# Antibody Fv variants against an MqsA family antitoxin

The target was a type II toxin-antitoxin system MqsA family antitoxin.

Target sequence: MAHNYGDCSFCGGEVKEQRVELEYRYKGQLYLFENVPVGVCQQCGEKFLTAEVAKIIEHMVKTKQKWDKTITVPVAVFHKSAIV

Starting Fv, numbered sequentially along each chain: VH: QVQLVESGGGVVRPGRSLRLSCAASGFTFSSYVMNWVRQAPGKGLEWVAYITRGGSKSYYRDSVKGRFTISRDDSKNTLYLQMNSLRTEDTAVYYCARQSKTGIINFAVLTGLDVWGLGTTVTVSS VL: DIVMTQSPLSLSVTPGEPASISCRSSQSLDYFAGKSFLDWYLQKPGHSPQLLIYLSFLRASGVPDRFSGSGSGTEYTLKISRVEAEDVGVYYCMQNKQRPYTFGQGTKLEIK

Predicted starting complex, target first:
């Protein structure tokens, strides 16, 4: 479903939809959203997220109990000294 | 020093024209969306128009569409408002204002009018 | 057009006391990450307006921390924790969610 982005509010160029991956932190937890529709200005490159899509993302984070998948993220902790 | 200075106001009869200018200094004028906001005597603030960076698109409040033209000359760091077919209800102090930008998770958002000029007075009376 | 309605239209405050100004919009101004398309401006007597708060709660550069913004949806509040003499003037809310941008009627703050 295409979203109406209108003209770029900064430069007036044409805005076209792209599908992107979005990382969102909420209350210290990291969430990943795939296939998110965003607008990209073809003239200046600025990116736009509609309030409608933003509302959906926030609603999912606040209320969604069952996610499509999970990923494991490696974590490294820096030490005072590096031992080769 | 970031500064906006309007000029070109005056007293005119209805149906006449005026051209307002707004000289910008202390910042990269071409990088900003610019606005005109007006204030009738003893009244509140009223948005009039804005113009995109580069000047390709302009947007107006309905009551001035077709009569007013916002434009910019980035080589002169100057914003303009051409006001034609002036009416008594156009009487106001006219401010130019710079519109700020911020990013929300890499998404661009136009934000507040963070720099205002001193204003120039337009009086339309018979 | 989004209609912005302020209350009160006039406010008289003893120096050192808190003040609160409300702004209601005819539709939601919410955007993302707790931010809404709502600004607050102060116009001191004889001066141009100045930006105080943007995106509903972020303070503009140089604005003292006694000013704070809050709210979401259609209801927003500007608070001044301790009113000082230099806070006298007219306060306006403005939405920039959609064109035309629209202001509230203004709230005149005076010192008792």
């Amino acid at each position: 479903m295409a979203h109406n982005y209108g003209d770029c509010s900064f430069c007036g160029g044409e805005v076209k939809e792209q599908r992107v991956e979005l990382e969102y932190r909420y209350k210290g937890q990291l969430y990943l959203f795939e296939n998110v529709p965003v607008g990209v200005c073809q003239q200046c490159g600025e990116k736009f997220l509609t309030a409608e899509v933003a509302k959906i993302i926030e609603h999912m984070v606040k209320t969604k109990q069952k996610w499509d998948k999970t990923i494991t993220v490696p974590v490294a902790v820096f030490h005072k000294s590096a031992i080769v | 020093q970031v500064q906006l200075v309007e000029s070109g106001g005056g007293v005119v009869r209805p149906g006449r024209s005026l051209r307002l200018s707004c000289a910008a200094s202390g910042f990269t004028f071409s990088s900003y969306v610019m606005n005109w906001v007006r204030q009738a005597p003893g009244k509140g603030l009223e948005w009039v128009a804005y113009i995109t960076r580069g000047g390709s698109k302009s947007y107006y409040r309905d009551s001035v569409k077709g009569r007013f033209t916002i434009s910019r000359d980035d080589s002169k760091n100057t914003l303009y408002l051409q006001m034609n077919s002036l009416r008594t209800e156009d009487t106001a102090v006219y401010y130019c204002a710079r519109q700020s930008k911020t990013g929300i998770i890499n998404f661009a958002v136009l934000t507040g009018l963070d720099v205002w000029g001193l204003g120039t007075t337009v009086t339309v009376s018979s | 057009d989004i209609v912005m309605t302020q209350s009160p239209l006039s406010l008289s405050v003893t120096p050192g006391e808190p003040a609160s100004i409300s702004c209601r919009s005819s539709q939601s101004l919410d955007y993302f990450a707790g931010k809404s398309f709502l600004d607050w401006y102060l116009q001191k007597p004889g001066h141009s307006p100045q930006l105080l708060i943007y995106l509903s709660f972020l303070r503009a550069s140089g604005v003292p921390d006694r000013f704070s913004g809050s709210g979401s949806g259609t209801e927003y509040t500007l608070k001044i924790s301790r009113v000082e003499a230099e806070d006298v003037g007219v306060y306006y809310c403005m939405q920039n969610k959609q064109r035309p941008y629209t202001f509230g009627q203004g709230t005149k703050l005076e010192i008792k």

All structures and binding outcomes were computed, and none was measured.

## Light CDR1 and heavy CDR2

Light F32V likely made the Fv a looser binder in the prediction than the starting design, which served as the first template. Light Phe32, in CDR1, had packed against target Tyr24 and Leu49 and the helical residues Ala54, Ile57 and Glu58. The valine variant could not be placed on the target with confidence, so its contacts were unknown. A short, branched side chain may have been unable to span this broad, largely nonpolar patch.

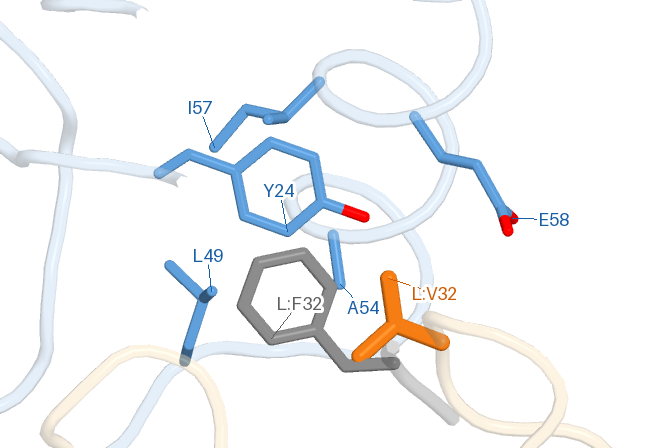
Light F32V is shown with the old side chain in gray, the new one in orange, and target Tyr24, Leu49, Ala54, Ile57 and Glu58 in blue. Here and below, any dashes link polar atoms that lie close in one sampled model; a bond that most other predictions lack is treated as absent in the text.

The predicted interface for light F32L was worse than that of the template. Again, no reliable complex emerged. Leucine is hydrophobic and reaches farther than valine, which suggested that the patch between target Tyr24 and the helix needed the size or flat shape of phenylalanine as well as its nonpolar character.

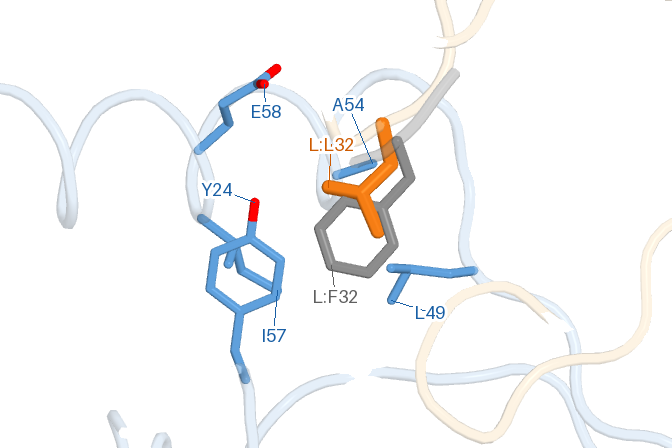
Light F32L is shown with target Tyr24, Leu49, Ala54, Ile57 and Glu58.

With heavy K57L, the Fv was predicted to grip the target less well. Heavy Lys57, in CDR2, had formed a salt bridge with target Asp7 and had both packed against target Gly12 and hydrogen-bonded to its backbone. The variant's placement was uncertain, but leucine can supply neither the charge nor the side-chain hydrogen bond, a plausible reason for the decline.

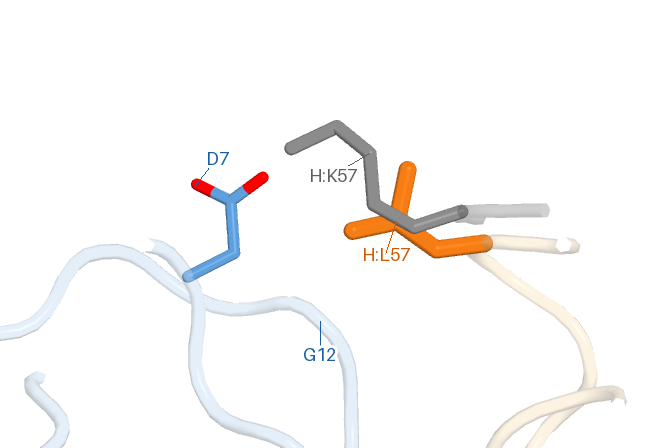
Heavy K57L is shown beside target Asp7 and Gly12.

As a variant of the template, heavy S56R was a stronger predicted binder. The serine in CDR2 had hydrogen-bonded to the backbone of target Cys11, whereas arginine lay against target Cys11, Gly12 and Gln43. Heavy Thr52 also gained packing with target Gly12. In exchange, heavy Arg53 lost its salt bridge to target Glu46, and heavy Lys57 lost its hydrogen bond to target Gly12. Wider coverage of the target's loops by the long side chain apparently outweighed these losses, and the variant became the template.

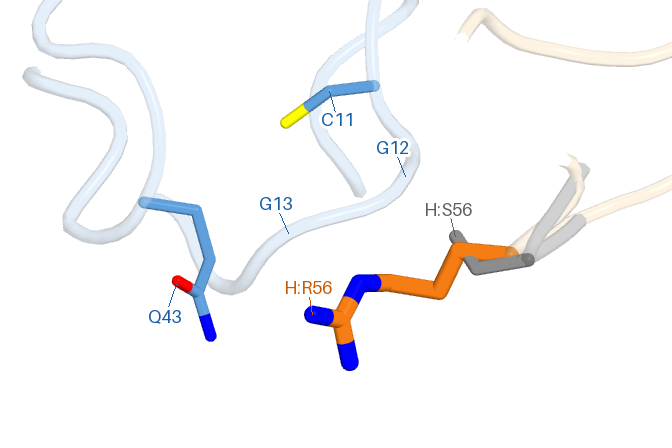
Heavy S56R is shown with target Cys11, Gly12, Gly13 and Gln43.

Light F32Y was expected to make the Fv a far looser binder than this new template. The packing of light Phe32 against target Tyr24, Leu49 and the helix gave way to a model with no dependable binding arrangement. Tyrosine adds only a hydroxyl, so the site may have lacked either the room or a hydrogen-bonding partner for it.

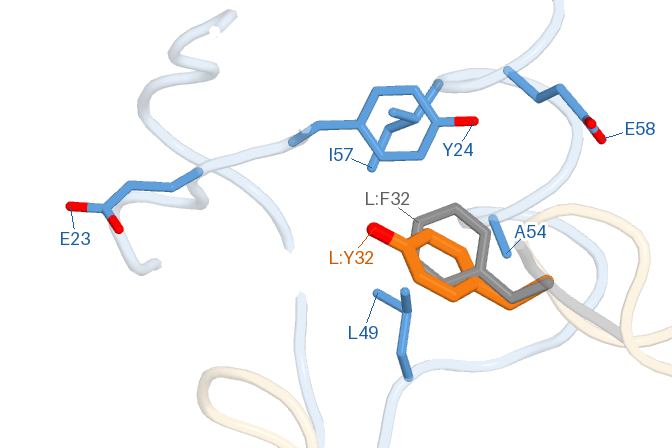
Light F32Y is shown with target Glu23, Tyr24, Leu49, Ala54, Ile57 and Glu58.

## Heavy CDR3 and the target strands

For heavy F107W, the computed interface was poorer than the template's. Heavy Phe107, in CDR3, had sat against target Leu22, Val38, Lys47, Phe48 and Leu49, a mostly hydrophobic surface formed largely by strands. The tryptophan variant was not confidently positioned. Its larger double ring may have fitted poorly in a space that accommodated phenylalanine.

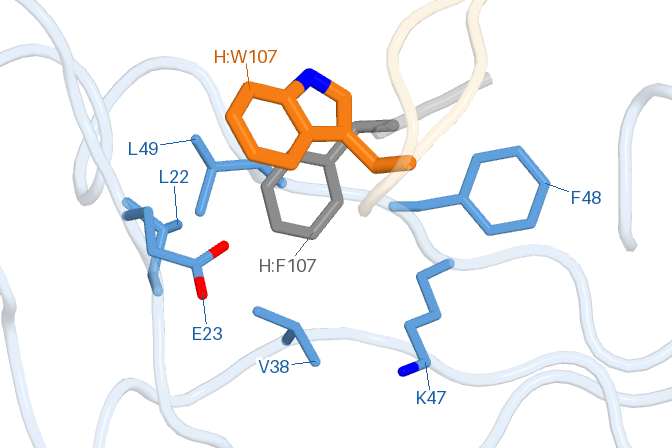
Heavy F107W is shown among target Leu22, Val38, Lys47, Phe48 and Leu49.

With heavy V109I, the modelled grip on the target weakened. Heavy Val109 had only grazed target Phe10, and the isoleucine variant yielded no trustworthy complex. So marginal a contact did not explain the result.

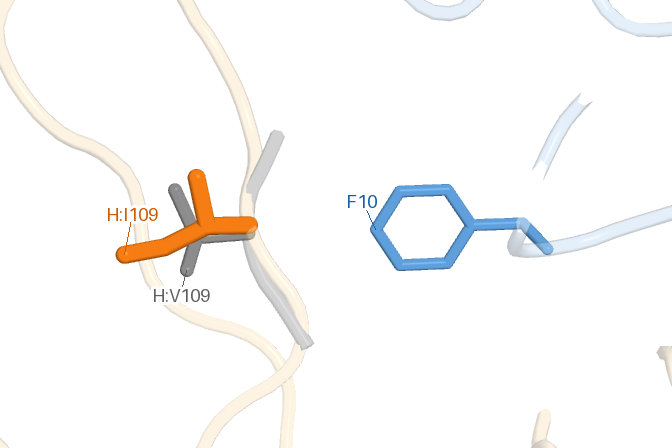
Heavy V109I is shown near target Phe10.

Heavy L110Y was a weaker predicted binder than the template. The leucine had rested against target Ser9 and Phe10, while the position of the tyrosine variant remained unresolved. A longer, rigid ring with a polar tip was possibly hard to accommodate against this target loop.

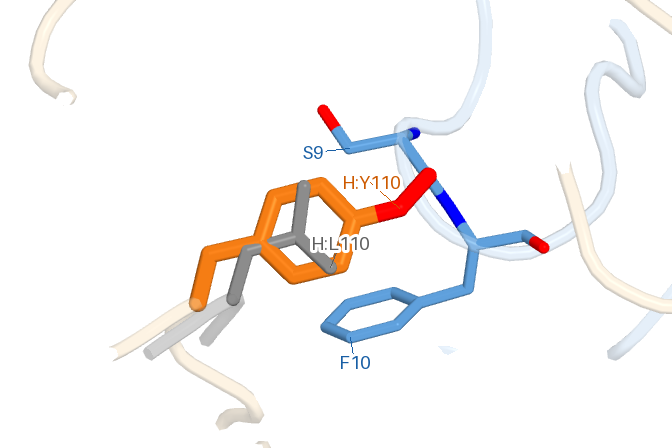
Heavy L110Y is shown with target Ser9 and Phe10.

Heavy K101Y/I105Y was predicted to make the Fv a tighter binder. At heavy position 101, tyrosine kept the packing against target Phe10 but gave up the lysine's salt bridge to target Glu46. At heavy position 105, tyrosine preserved the contact with target Tyr24 and added a hydrogen bond to the backbone of target Arg25.

Elsewhere, heavy Arg53 recovered its salt bridge to target Glu46, heavy Tyr50 bonded to the backbone of target Ser9, and heavy Ala108 packed against target Phe48. Contacts from heavy Thr52 to target Gly12 and from light Phe32 to target Ile57 disappeared. The pair may have helped by adding polar contacts while Glu46 on the target found another partner, although neither mutation could be credited alone. Both were carried forward.

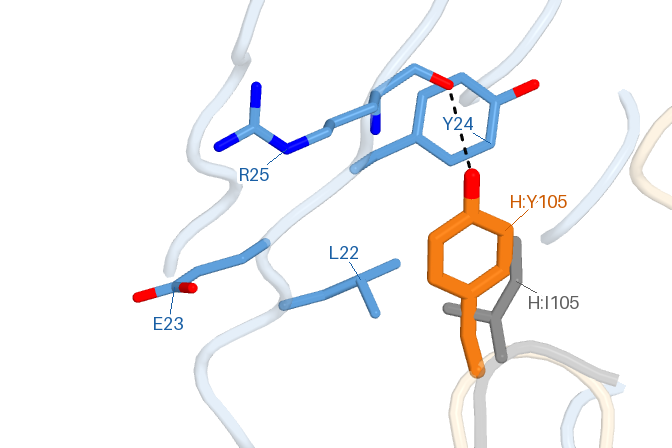
Heavy I105Y is shown with target Leu22, Glu23, Tyr24 and Arg25.

The predicted interface for heavy F107Q/light Y31F was far worse than that of the updated template. Glutamine retained only target Leu49 from the broad surface that heavy Phe107 had covered. Light Tyr31 had hydrogen-bonded to the backbone of target Leu49 and packed against target Ala51, but phenylalanine, lacking the hydroxyl, merely brushed both. Heavy Ala108 also lost target Phe48, and light Phe32 lost target Glu58. Reduced hydrophobic burial and the missing hydrogen bond could each have contributed.

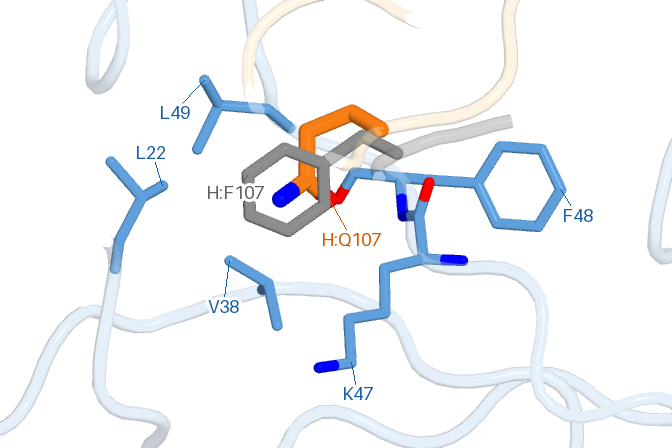
Heavy F107Q is shown among target Leu22, Val38, Lys47, Phe48 and Leu49.

With heavy Y105N, the Fv was modelled to grip the target about as well as before. Asparagine gave up the packing against target Tyr24 and the bond to target Arg25, and instead hydrogen-bonded to the backbone of target Glu23. A different attachment to the same strand seemed to compensate. The template kept tyrosine.

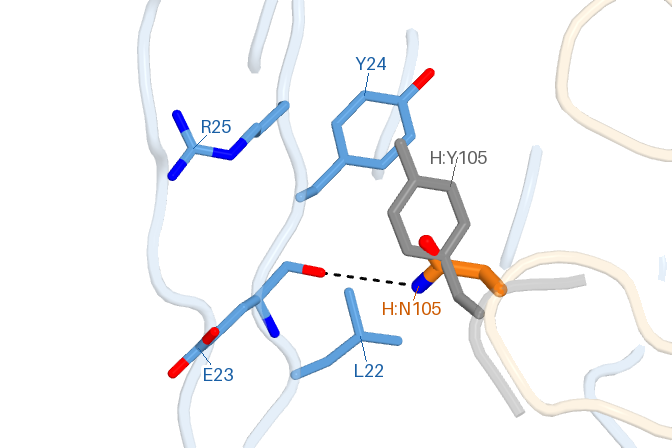
Heavy Y105N is shown with target Leu22, Glu23, Tyr24 and Arg25.

## The heavy-chain loops around target Phe10

Heavy V33L/R53N was a much weaker predicted binder than the template. Leucine in heavy CDR1 packed against target Phe10, as valine had. Asparagine in heavy CDR2 kept the packing and backbone-to-backbone hydrogen bond with that residue and added contact with target Cys11, but the salt bridge to target Glu46 was gone. Heavy Tyr50 also lost its bond to target Ser9. Removing the charge may have been costly once heavy Lys101 had been replaced, though crowding by the larger leucine could not be excluded.

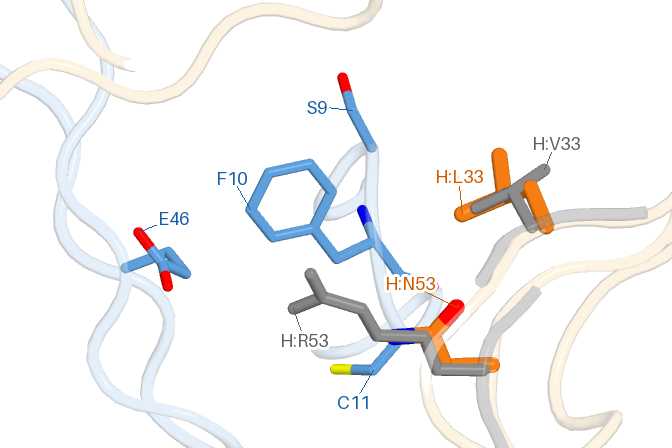
Heavy V33L/R53N is shown with target Ser9, Phe10, Cys11 and Glu46.

Heavy Y105P/V109S was expected to loosen binding greatly. Proline made no stable contact where tyrosine had engaged target Tyr24 and Arg25, and serine, like valine, only skimmed target Phe10. Hydrogen bonds from heavy Tyr50 to target Ser9 and from heavy Arg56 to target Gln43 were lost, as was the packing of heavy Ala108 against target Glu46. These scattered losses were consistent with a change in the shape of heavy CDR3, which either mutation might have caused.

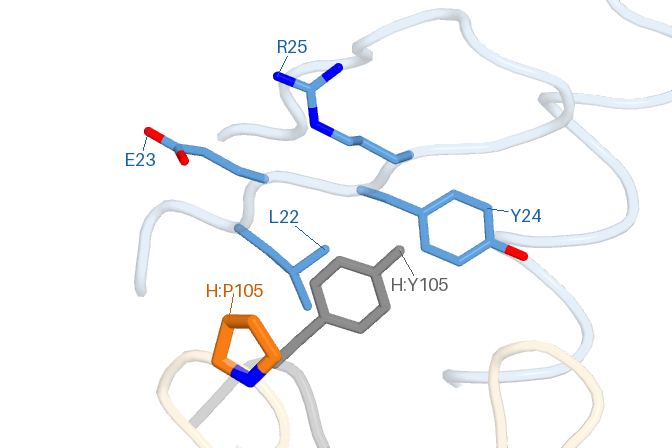
Heavy Y105P is shown with target Leu22, Glu23, Tyr24 and Arg25.

For heavy L110P, the computed interface fell far below the template's. Proline still packed against target Phe10 but lost the leucine's contact with target Ser9, and heavy Tyr50 no longer bonded to that serine's backbone. Proline restricts the main chain and lacks an amide hydrogen, so it may also have strained the loop. Together with heavy L110Y, this suggested a preference for a flexible aliphatic side chain of leucine's size.

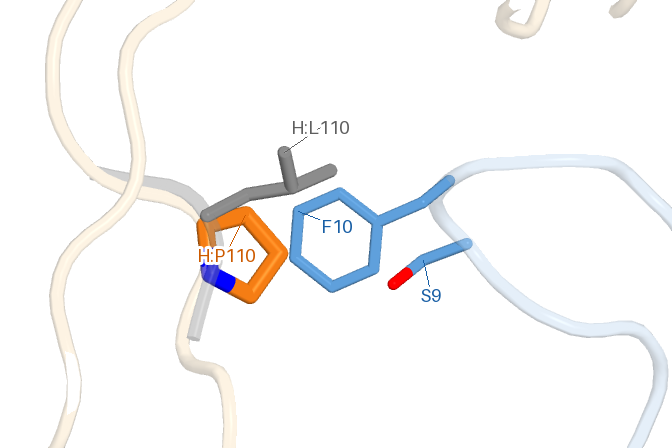
Heavy L110P is shown beside target Ser9 and Phe10.

## Light CDR1 and heavy CDR3

With heavy V109A/light A33G, the Fv was predicted to hold the target less firmly. Heavy Ala109 remained at the fringe of target Phe10, and light Gly33 kept the backbone hydrogen bond to target Glu58. The unchanged contacts offered no explanation. The smaller residues may have left one or both loops more mobile.

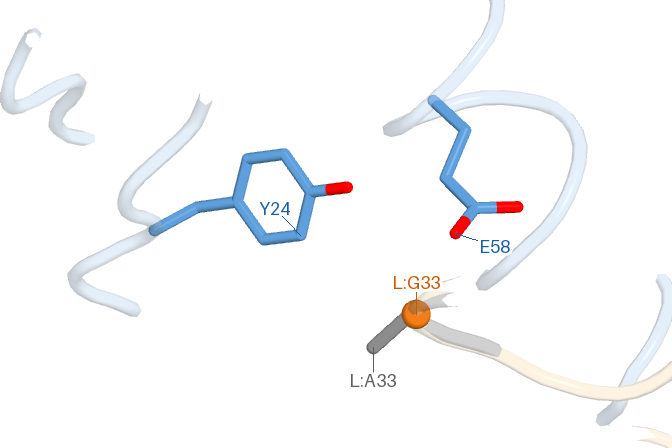
Light A33G is shown with target Tyr24 and Glu58.

As a variant of the template, heavy Y105M/light Y31L was a far weaker binder in the model. Methionine packed against target Leu22 and Tyr24 but made no hydrogen bond to target Arg25. Light Leu31 lost the bond to target Leu49 and the packing against target Ala51, and scarcely reached target Ala54. Light Phe32 regained target Ile57, while heavy Ala108 lost target Phe48. Nonpolar contact apparently did not replace the hydrogen bonds to the target backbone, although the two mutations were not separated.

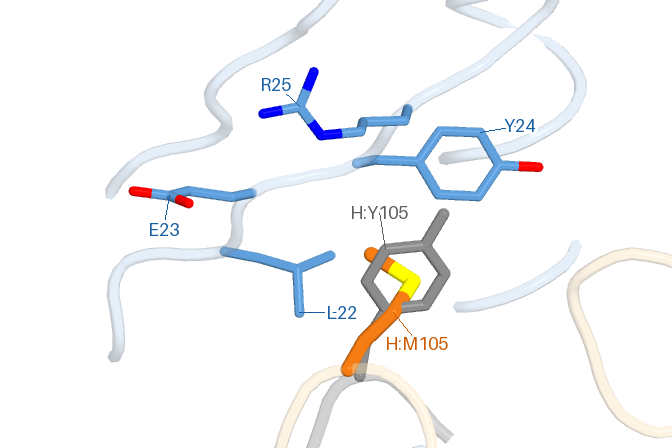
Heavy Y105M is shown with target Leu22, Glu23, Tyr24 and Arg25.

Light F32V, now made on the template carrying heavy S56R/K101Y/I105Y, gave a looser predicted binder. Valine kept contact with target Ala54 and Glu58 but did not reach target Tyr24 or Leu49. The hydrogen bonds from heavy Tyr50 to target Ser9 and from heavy Tyr105 to target Arg25 also disappeared. This supported the inference that the phenyl ring bridged the target's helix and the neighbouring strand.

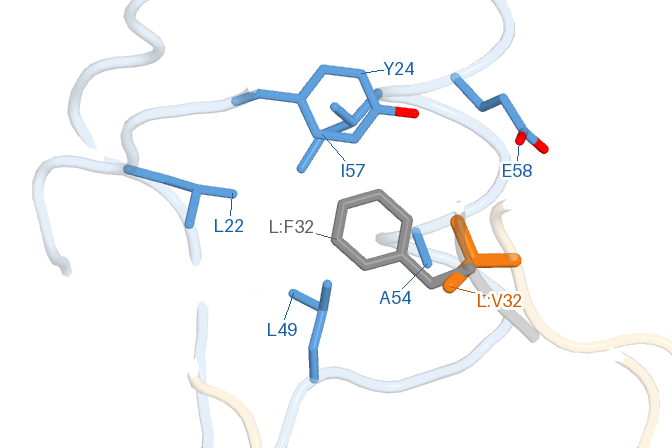
Light F32V is shown with target Leu22, Tyr24, Leu49, Ala54, Ile57 and Glu58.

The predicted interface for heavy G103Y was better than that of the template. The glycine in CDR3 had made no consistent contact, whereas tyrosine both packed against target Glu46 and hydrogen-bonded to it. Heavy Thr52 regained target Gly12, and heavy Tyr50 lost its bond to target Ser9, which was evidently dispensable here. The gain probably came from placing a ring and a hydrogen-bond donor beside an acidic residue, at a position that had offered no side chain. The mutation was retained.

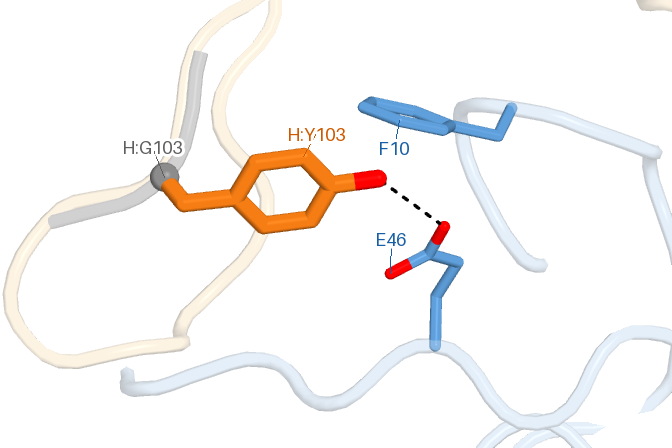
Heavy G103Y is shown with target Phe10 and Glu46.

## The whole interface

The best design carried heavy S56R/K101Y/G103Y/I105Y and an unchanged light chain. It was predicted to bind far better than the starting Fv, and its interface was modelled with confidence.

Final sequence: VH: QVQLVESGGGVVRPGRSLRLSCAASGFTFSSYVMNWVRQAPGKGLEWVAYITRGGRKSYYRDSVKGRFTISRDDSKNTLYLQMNSLRTEDTAVYYCARQSYTYIYNFAVLTGLDVWGLGTTVTVSS VL: DIVMTQSPLSLSVTPGEPASISCRSSQSLDYFAGKSFLDWYLQKPGHSPQLLIYLSFLRASGVPDRFSGSGSGTEYTLKISRVEAEDVGVYYCMQNKQRPYTFGQGTKLEIK

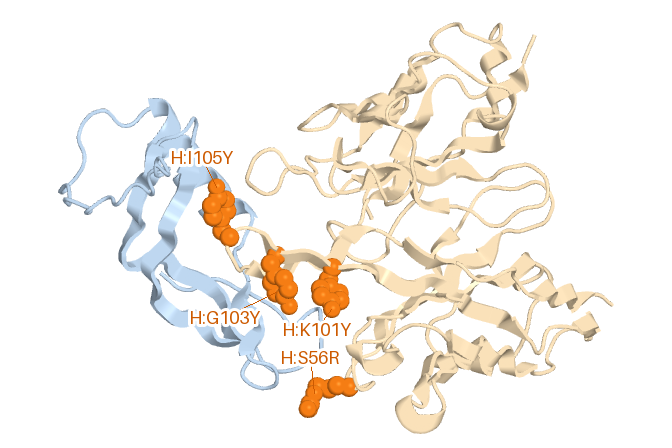
The final complex is shown with the target in pale blue, the Fv in pale orange, and the side chains that differ from the start as orange spheres.

The predictions favored phenylalanine at two hydrophobic sites. Heavy Phe107 covered target Leu22, Val38 and Lys47 to Leu49, and light Phe32 lay between target Tyr24, Leu49 and the helix. Target Phe10 formed another centre of packing, surrounded by heavy Val33, Thr52, Arg53, Tyr101, Ala108 and Leu110.

Around these sites, the favored side chains matched the target's charges and polar groups. Heavy Lys57 and Tyr59 engaged target Asp7, heavy Arg53 and Tyr103 engaged target Glu46, and the long heavy Arg56 reached target Gln43. Hydrogen bonds to the target backbone came from heavy Thr52, Arg53 and Ala108, from light Tyr31, and from heavy position 105, where tyrosine and asparagine served about equally.

The predictions argued against valine, leucine or tyrosine at light 32, leucine at heavy 57, tryptophan at heavy 107, and tyrosine or proline at heavy 110. They also favored keeping heavy Val109 despite its slight contact. Replacing light Tyr31 or heavy Arg53, or making heavy 107 polar, appeared unfavorable as well, though that evidence came only from paired mutations.